Engineer: The target is a NifU family protein from Bacteroidota, possibly a single domain of it: MPTTLSDTAKREILERVERALDGIRPHLAADGGDVEVVDLTPEGLLKVRWLGNCQSCHMTAITMKAGIEQVILGKVPEVTAVEAVN

The starting design is a minibinder of 83 residues: SSAKKIVRKFIRFIKFFYKELPDEELFIKFVRSFIKQIQDFFKKEVDFDPEELQELKDNDLSAEELFDLFIRILKKMLRKLDQ

Structure prediction before any mutation:
């Protein structure tokens, strides 16, 4: 997406992202983790932050990152890539 | 026991993403990235047989074949860790 997103379009995209993440969150929560959406750039880069303080949370975030990216890319075509800010 | 917990999580995640990803190519991409992440961050905890790892990287497998193979390899690892 090379163009500017309207606030309404961005909100709608992020709602679909949140719905996609909701299917994943129970698996993160099982290890004491979570993920939050930080931003979506006009180019379609979704920025997320991994939440959780334990070794199990960190290991889960690392192992699930690949799958979460593919779920988002598959379900929300406006997203072109997923990047963790932390 | 730590290795067993890690391998069980891998099995759980592979099963979850096989069901969750609707497109065969997305699952195959997931597996490729997952193997790389395991090698980069879990090398000491999870030691793949090089021949089995090469089979997982084979471009000829369907998503179903890749899923079945990966699960079989991980369950074999669990059995060895239980000895």
């Amino acid at each position: 997406m090379p163009t500017t997103l309207s606030d309404t379009a961005k909100r709608e995209i992020l709602e679909r992202v949140e719905r996609a993440l909701d299917g994943i969150r129970p698996h993160l929560a099982a290890d004491g983790g979570d993920v939050e959406v930080v931003d979506l750039t006009p180019e379609g880069l979704l920025k997320v932050r991994w939440l959780g303080n334990c070794q199990s949370c960190h290991m889960t975030a690392i192992t699930m990152k690949a799958g979460i990216e593919q779920v988002i890319l598959g379900k929300v075509p406006e997203v072109t890539a997923v990047e963790a800010v932390n | 026991s730590s290795a067993k917990k890690i391998v069980r999580k891998f099995i759980r995640f592979i099963k979850f993403f096989y069901k969750e990803l609707p497109d065969e190519e997305l699952f195959i991409k997931f597996v490729r990235s997952f193997i790389k992440q395991i090698q980069d961050f879990f090398k000491k905890e999870v030691d793949f047989d090089p021949e089995e790892l090469q089979e997982l990287k084979d471009n000829d497998l369907s998503a179903e074949e890749l899923f079945d193979l990966f699960i079989r390899i991980l369950k074999k690892m669990l059995r060895k860790l239980d000895q």

Where do they meet?

Analyst: On a helical surface of the target. The binder's first helix lays F10, F13, F16 and F17 against target residues including I24, H27, T63, M64 and V71, while its second brings F30, F34 and F41 onto A66, G67, T63 and I62. Binder K9 and R12 form salt bridges with target D31, and binder E20 with target K75. All structures and outcomes here come from computation, and none from experiment.

Engineer: The first trial mutates F to Q at position 17. What happens?

Analyst: The modelled interaction gets weaker. In the first helix, F17 covers target M64, G67, I68 and V71. The mutant has no reliable pose, but a polar amide is probably a poor substitute on such a nonpolar patch. The starting design stays.

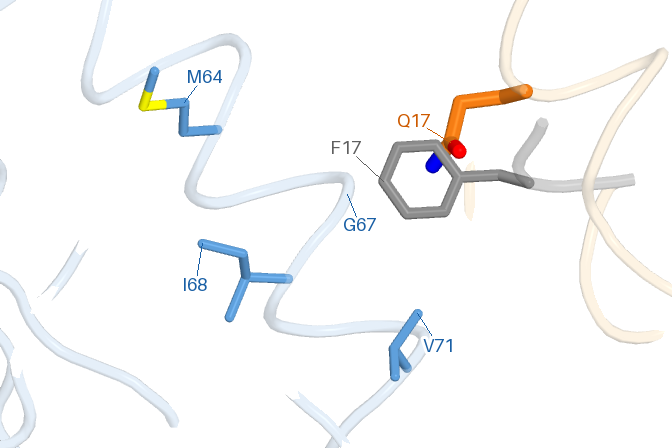
F to Q at position 17 beside target M64, G67, I68 and V71, with the old side chain gray, the new one orange and target residues blue. Here and below, any dashes link polar atoms that lie close in one sampled model; the text counts only contacts that most of the models share.

Engineer: And F to T at position 30?

Analyst: The modelled interaction holds about level, and the mutation is not adopted. F30 lies over target A66 and G67. The threonine variant cannot be placed with confidence, so this is only tentative evidence that the ring is dispensable.

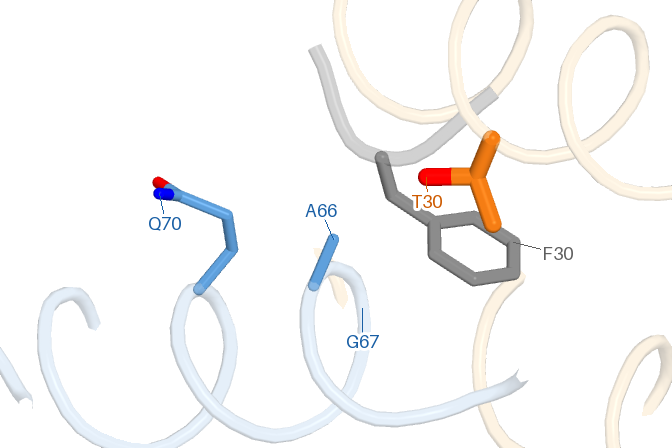
F to T at position 30, with target A66, G67 and Q70.

Engineer: What about F to Y at position 30 with F to Q at position 34?

Analyst: Again the modelled interaction hardly changes. Y30 still covers target A66 and G67 and adds a hydrogen bond to the T63 backbone. Q34 touches T63, as F34 does, and hydrogen bonds to it too. Losses elsewhere, including binder F13 against T63, may offset those bonds. Neither mutation is kept.

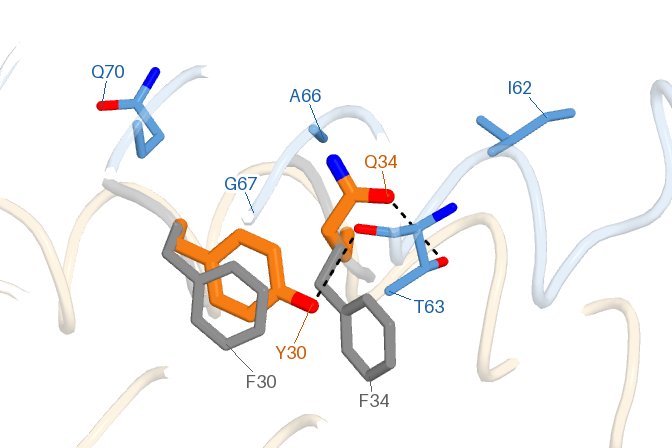
F to Y at position 30 and F to Q at position 34, near target T63, A66 and G67.

Engineer: How does L to H at position 26 fare?

Analyst: The modelled interaction gets stronger. L26, in the second helix, only grazes target Q70 and G74, whereas histidine rests against both and against L73. A flat, polar ring plausibly suits this partly polar patch. This becomes the best design so far.

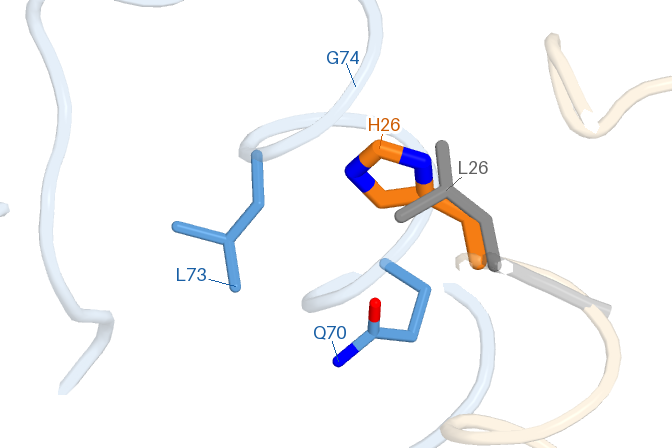
L to H at position 26, with target Q70, L73 and G74.

Engineer: Suppose that design takes K to R at position 9 and F to I at position 41.

Analyst: There is no real change in the modelled interaction. R9 preserves the salt bridge to target D31 and adds a hydrogen bond to T60, but I41 scarcely reaches target M59, which F41 leans on. A gain and a loss may cancel. Both are left behind.

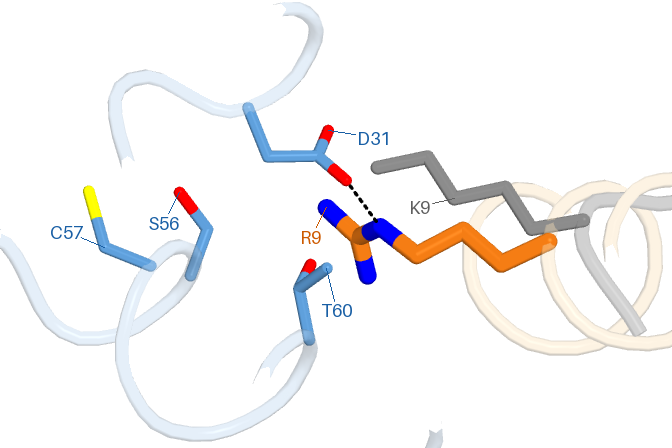
K to R at position 9, with target D31, S56 and T60.

Engineer: What does F to L at position 17 do?

Analyst: It weakens the modelled interaction, so F17 stays. Phenylalanine spans target M64, G67 and V71, and leucine retains only G67. Being hydrophobic is apparently not enough, and the breadth of the ring seems to matter.

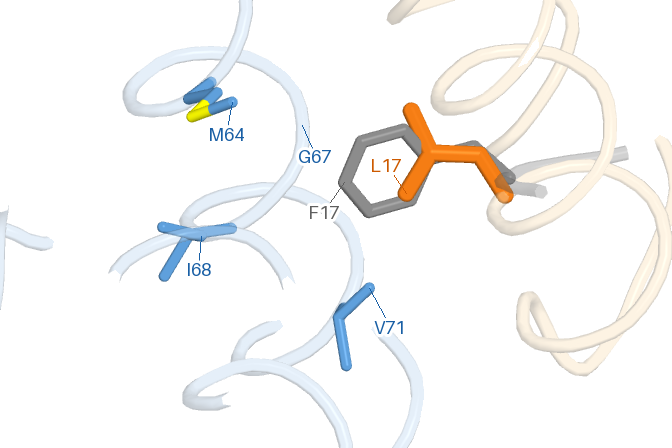
F to L at position 17, with target M64, G67, I68 and V71.

Engineer: And F to W at position 10?

Analyst: The modelled interaction strengthens. F10, in the first helix, touches target T63. Tryptophan also reaches M59 and hydrogen bonds to T63, so the larger ring and its NH group are the likely reasons. W10 joins H26 in the best design so far.

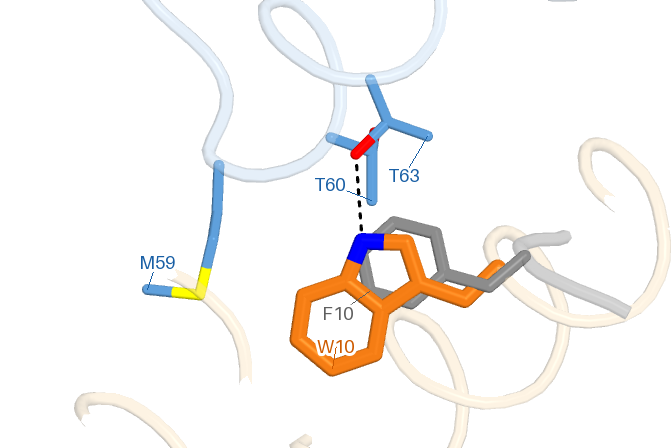
F to W at position 10, with target M59, T60 and T63.

Engineer: What comes of F to P at position 13?

Analyst: The modelled interaction becomes much weaker, and proline is rejected. F13 sits against target D31, T60, T63 and M64. No trustworthy pose emerges for the mutant, but proline lacks a backbone NH and probably distorts the first helix.

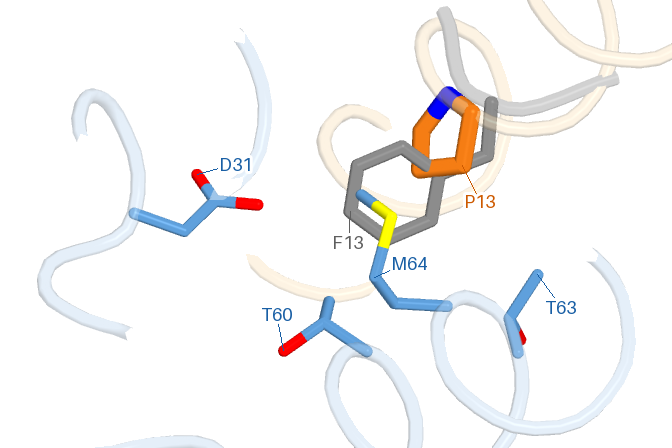
F to P at position 13, with target D31, T60, T63 and M64.

Engineer: How about F to Q at position 13, with K to N at position 29?

Analyst: This pair makes the modelled interaction stronger. Q13 still touches target M64 and hydrogen bonds to T63 and the T60 backbone, which suggests that an amide suits these polar surroundings. In the second helix, N29 settles against target Q70, which K29 only brushes. The credit cannot be divided, and both enter the best design so far.

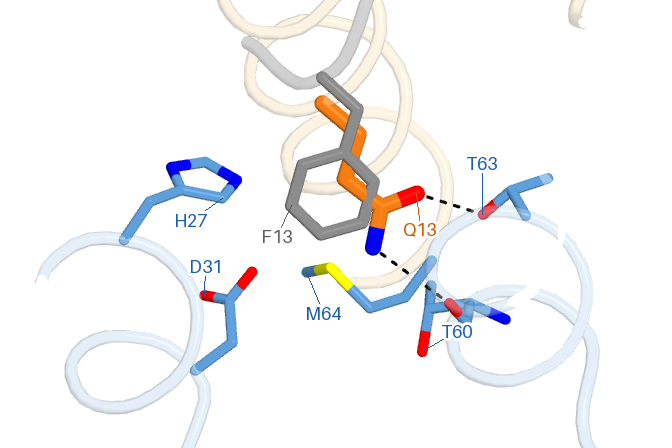
F to Q at position 13, with target T60, T63 and M64.

Engineer: Next comes K to I at position 15 and D to T at position 49.

Analyst: The modelled interaction weakens, and both are dropped. Neither position, in the first helix and a loop respectively, touches the target consistently before or after. Binder F34 loses target A66 and binder Q37 loses M59, while other contacts form, so the cause is unclear.

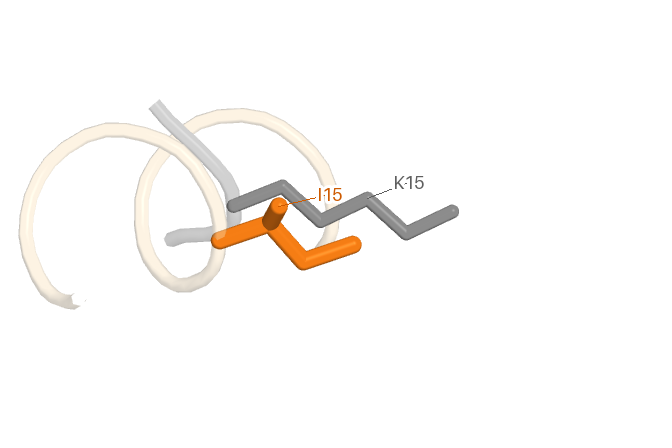
K to I at position 15, with no target residue near enough to draw.

Engineer: What about F to W at position 16 with F to Y at position 30?

Analyst: The result is a weaker modelled interaction. W16 keeps phenylalanine's contacts with target I24 and H27 and adds a hydrogen bond to H27. Y30 extends from target A66 and G67 to Q70. These apparent gains do not explain the decline, and neither mutation is retained.

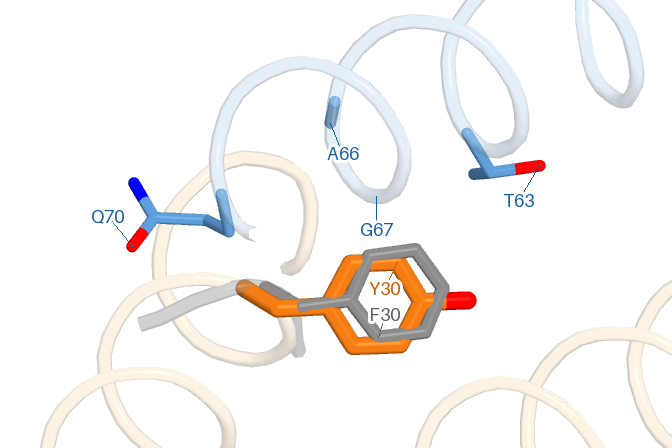
F to Y at position 30, with target A66, G67 and Q70.

Engineer: And F to M at position 17 with F to H at position 30?

Analyst: The modelled interaction weakens sharply, and the pair is discarded. Both original rings cover target G67, with F17 also on M64 and V71 and F30 on A66. The new pose is too uncertain to read. Earlier trials make the loss of F17 a suspect, though H30 may contribute.

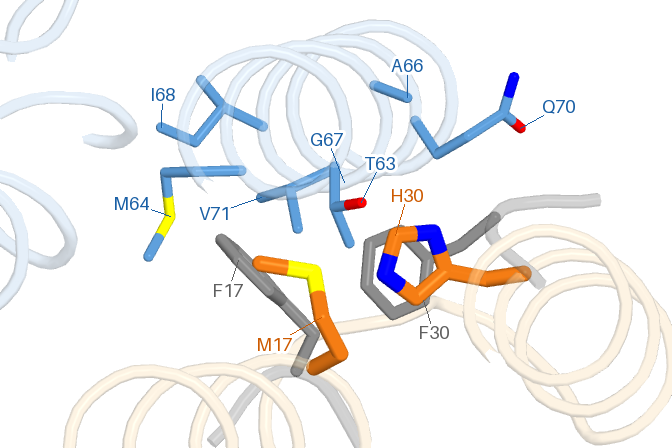
F to M at position 17 and F to H at position 30, around target M64, A66, G67 and V71.

Engineer: What if F to W at position 16 comes with F to S at position 34?

Analyst: The modelled interaction gets weaker, so neither stays. W16 again hydrogen bonds to target H27, while the small S34 keeps T63 but loses the contact F34 has with A66. Both trials containing W16 decline, but its own effect is never isolated.

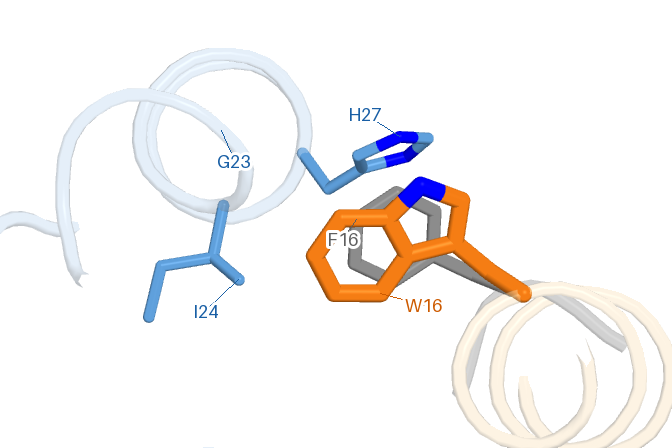
F to W at position 16, with target G23, I24 and H27.

Engineer: How does F to N at position 17 turn out?

Analyst: The modelled interaction is far weaker. Asparagine loses target M64 and hardly reaches G67 and V71. Short and polar, it seems to offer neither the reach nor the nonpolar face of phenylalanine, which remains in place.

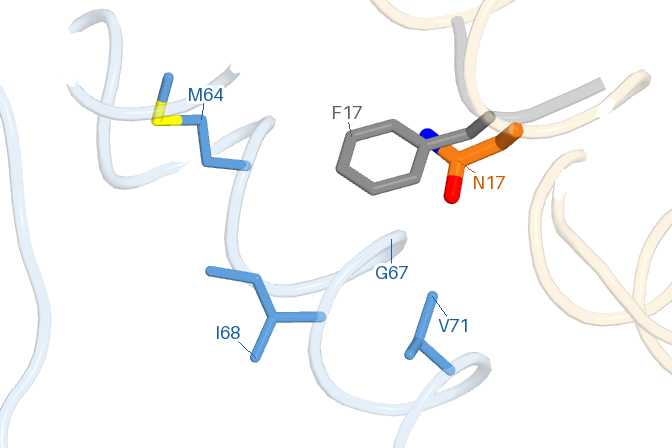
F to N at position 17, with target M64, G67, I68 and V71.

Engineer: What follows from Q to A at position 37 and D to M at position 40?

Analyst: A stronger modelled interaction. Both lie in the second helix. A37 gives up glutamine's contact with target M59, and position 40 has no lasting target contact either way. Elsewhere, binder S33 meets target A66, K9 regains its salt bridge to D31, and I6 moves from T60 to M59, which W10 leaves. The effect may be indirect, since both new residues favor helices and could let the binder settle differently. Together they join the best design so far.

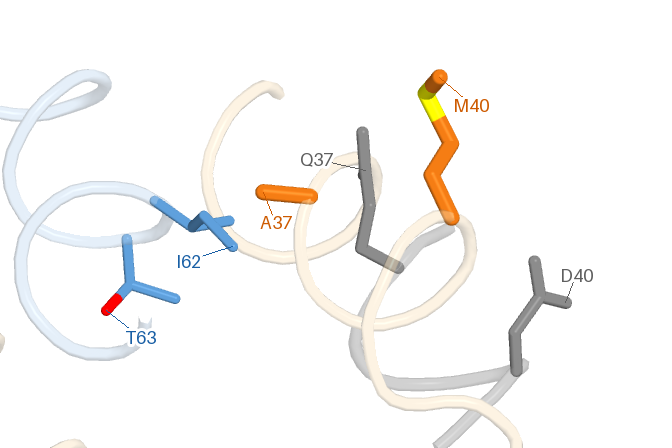
Q to A at position 37 and D to M at position 40, near target I62 and T63, with the old binder overlaid on the new pose.

Engineer: And E to K at position 20 with F to W at position 30?

Analyst: The modelled interaction gets much weaker, and both are rejected. K20 loses the salt bridge between E20 and target K75, putting like charges near each other. W30 hydrogen bonds to the target's T63 backbone but loses Q70, and binder N29 and S33 lose their contacts too. Charge reversal and extra bulk could each be responsible.

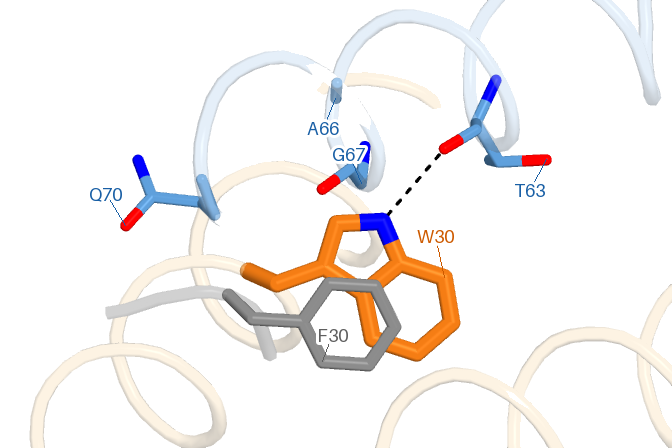
F to W at position 30, with target T63, A66, G67 and Q70.

Engineer: What about R to K at position 32 and S to T at position 33?

Analyst: There is a large weakening of the modelled interaction, so neither is kept. Position 32 has no regular target contact with either residue, and T33 touches target A66 just as S33 does. The contacts offer no clear reason.

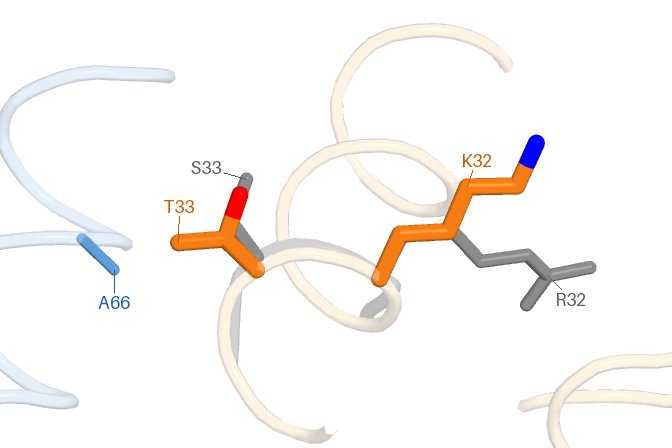
R to K at position 32 and S to T at position 33, with target A66.

Engineer: And S to T at position 33 with K to Y at position 80?

Analyst: Here too the modelled interaction is much weaker, and the pair is dropped. Position 80, in the fourth helix, has no sustained target contact before or after. T33 stays on target A66, while binder F41 loses target I62 and binder I6 and F42 lose M59. Threonine, common to both trials, may fit poorly because it branches close to the helix backbone, but it is never tried alone.

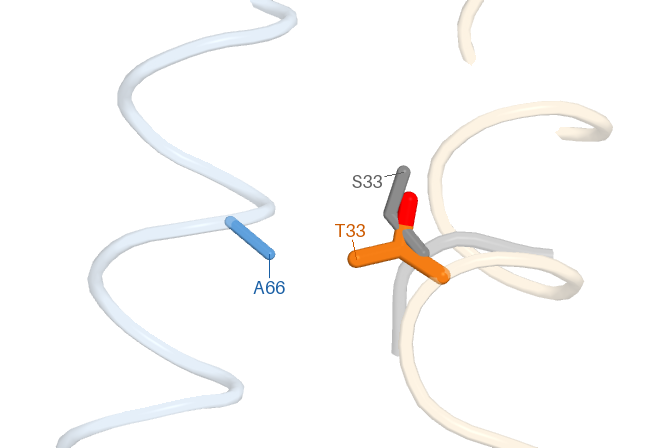
S to T at position 33, with target A66.

Engineer: Which design is best overall?

Analyst: The one carrying W10, Q13, H26, N29, A37 and M40. Its modelled interaction is far stronger than the starting design's, and its interface is predicted with confidence: SSAKKIVRKWIRQIKFFYKELPDEEHFINFVRSFIKAIQMFFKKEVDFDPEELQELKDNDLSAEELFDLFIRILKKMLRKLDQ

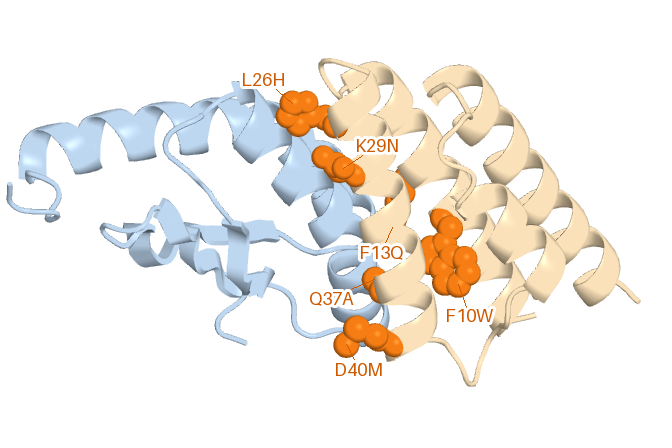
The final complex, with the target pale blue, the binder pale orange and side chains that differ from the start as orange spheres.

Engineer: So what does this target want from a binder?

Analyst: The predictions favor phenylalanine at binder position 17, covering target M64, G67, I68 and V71. Near target T63 they favor tryptophan at 10 and a hydrogen-bonding glutamine at 13, the latter introduced alongside N29. Histidine at 26 suits target Q70 and G74. Binder F16 covers target I24 and H27, F30 and F34 flank A66, and I6, F41 and F42 cover the M59 and I62 patch. Complementary charges complete the interface, binder K9 with target D31 and binder E20 with target K75.

The predictions argue against smaller or polar residues at 17 and proline at 13. Less certainly, since they come only in pairs, they disfavor tryptophan at 16 or 30, lysine at 20 and threonine at 33. An added hydrogen bond does not by itself guarantee a stronger modelled interaction.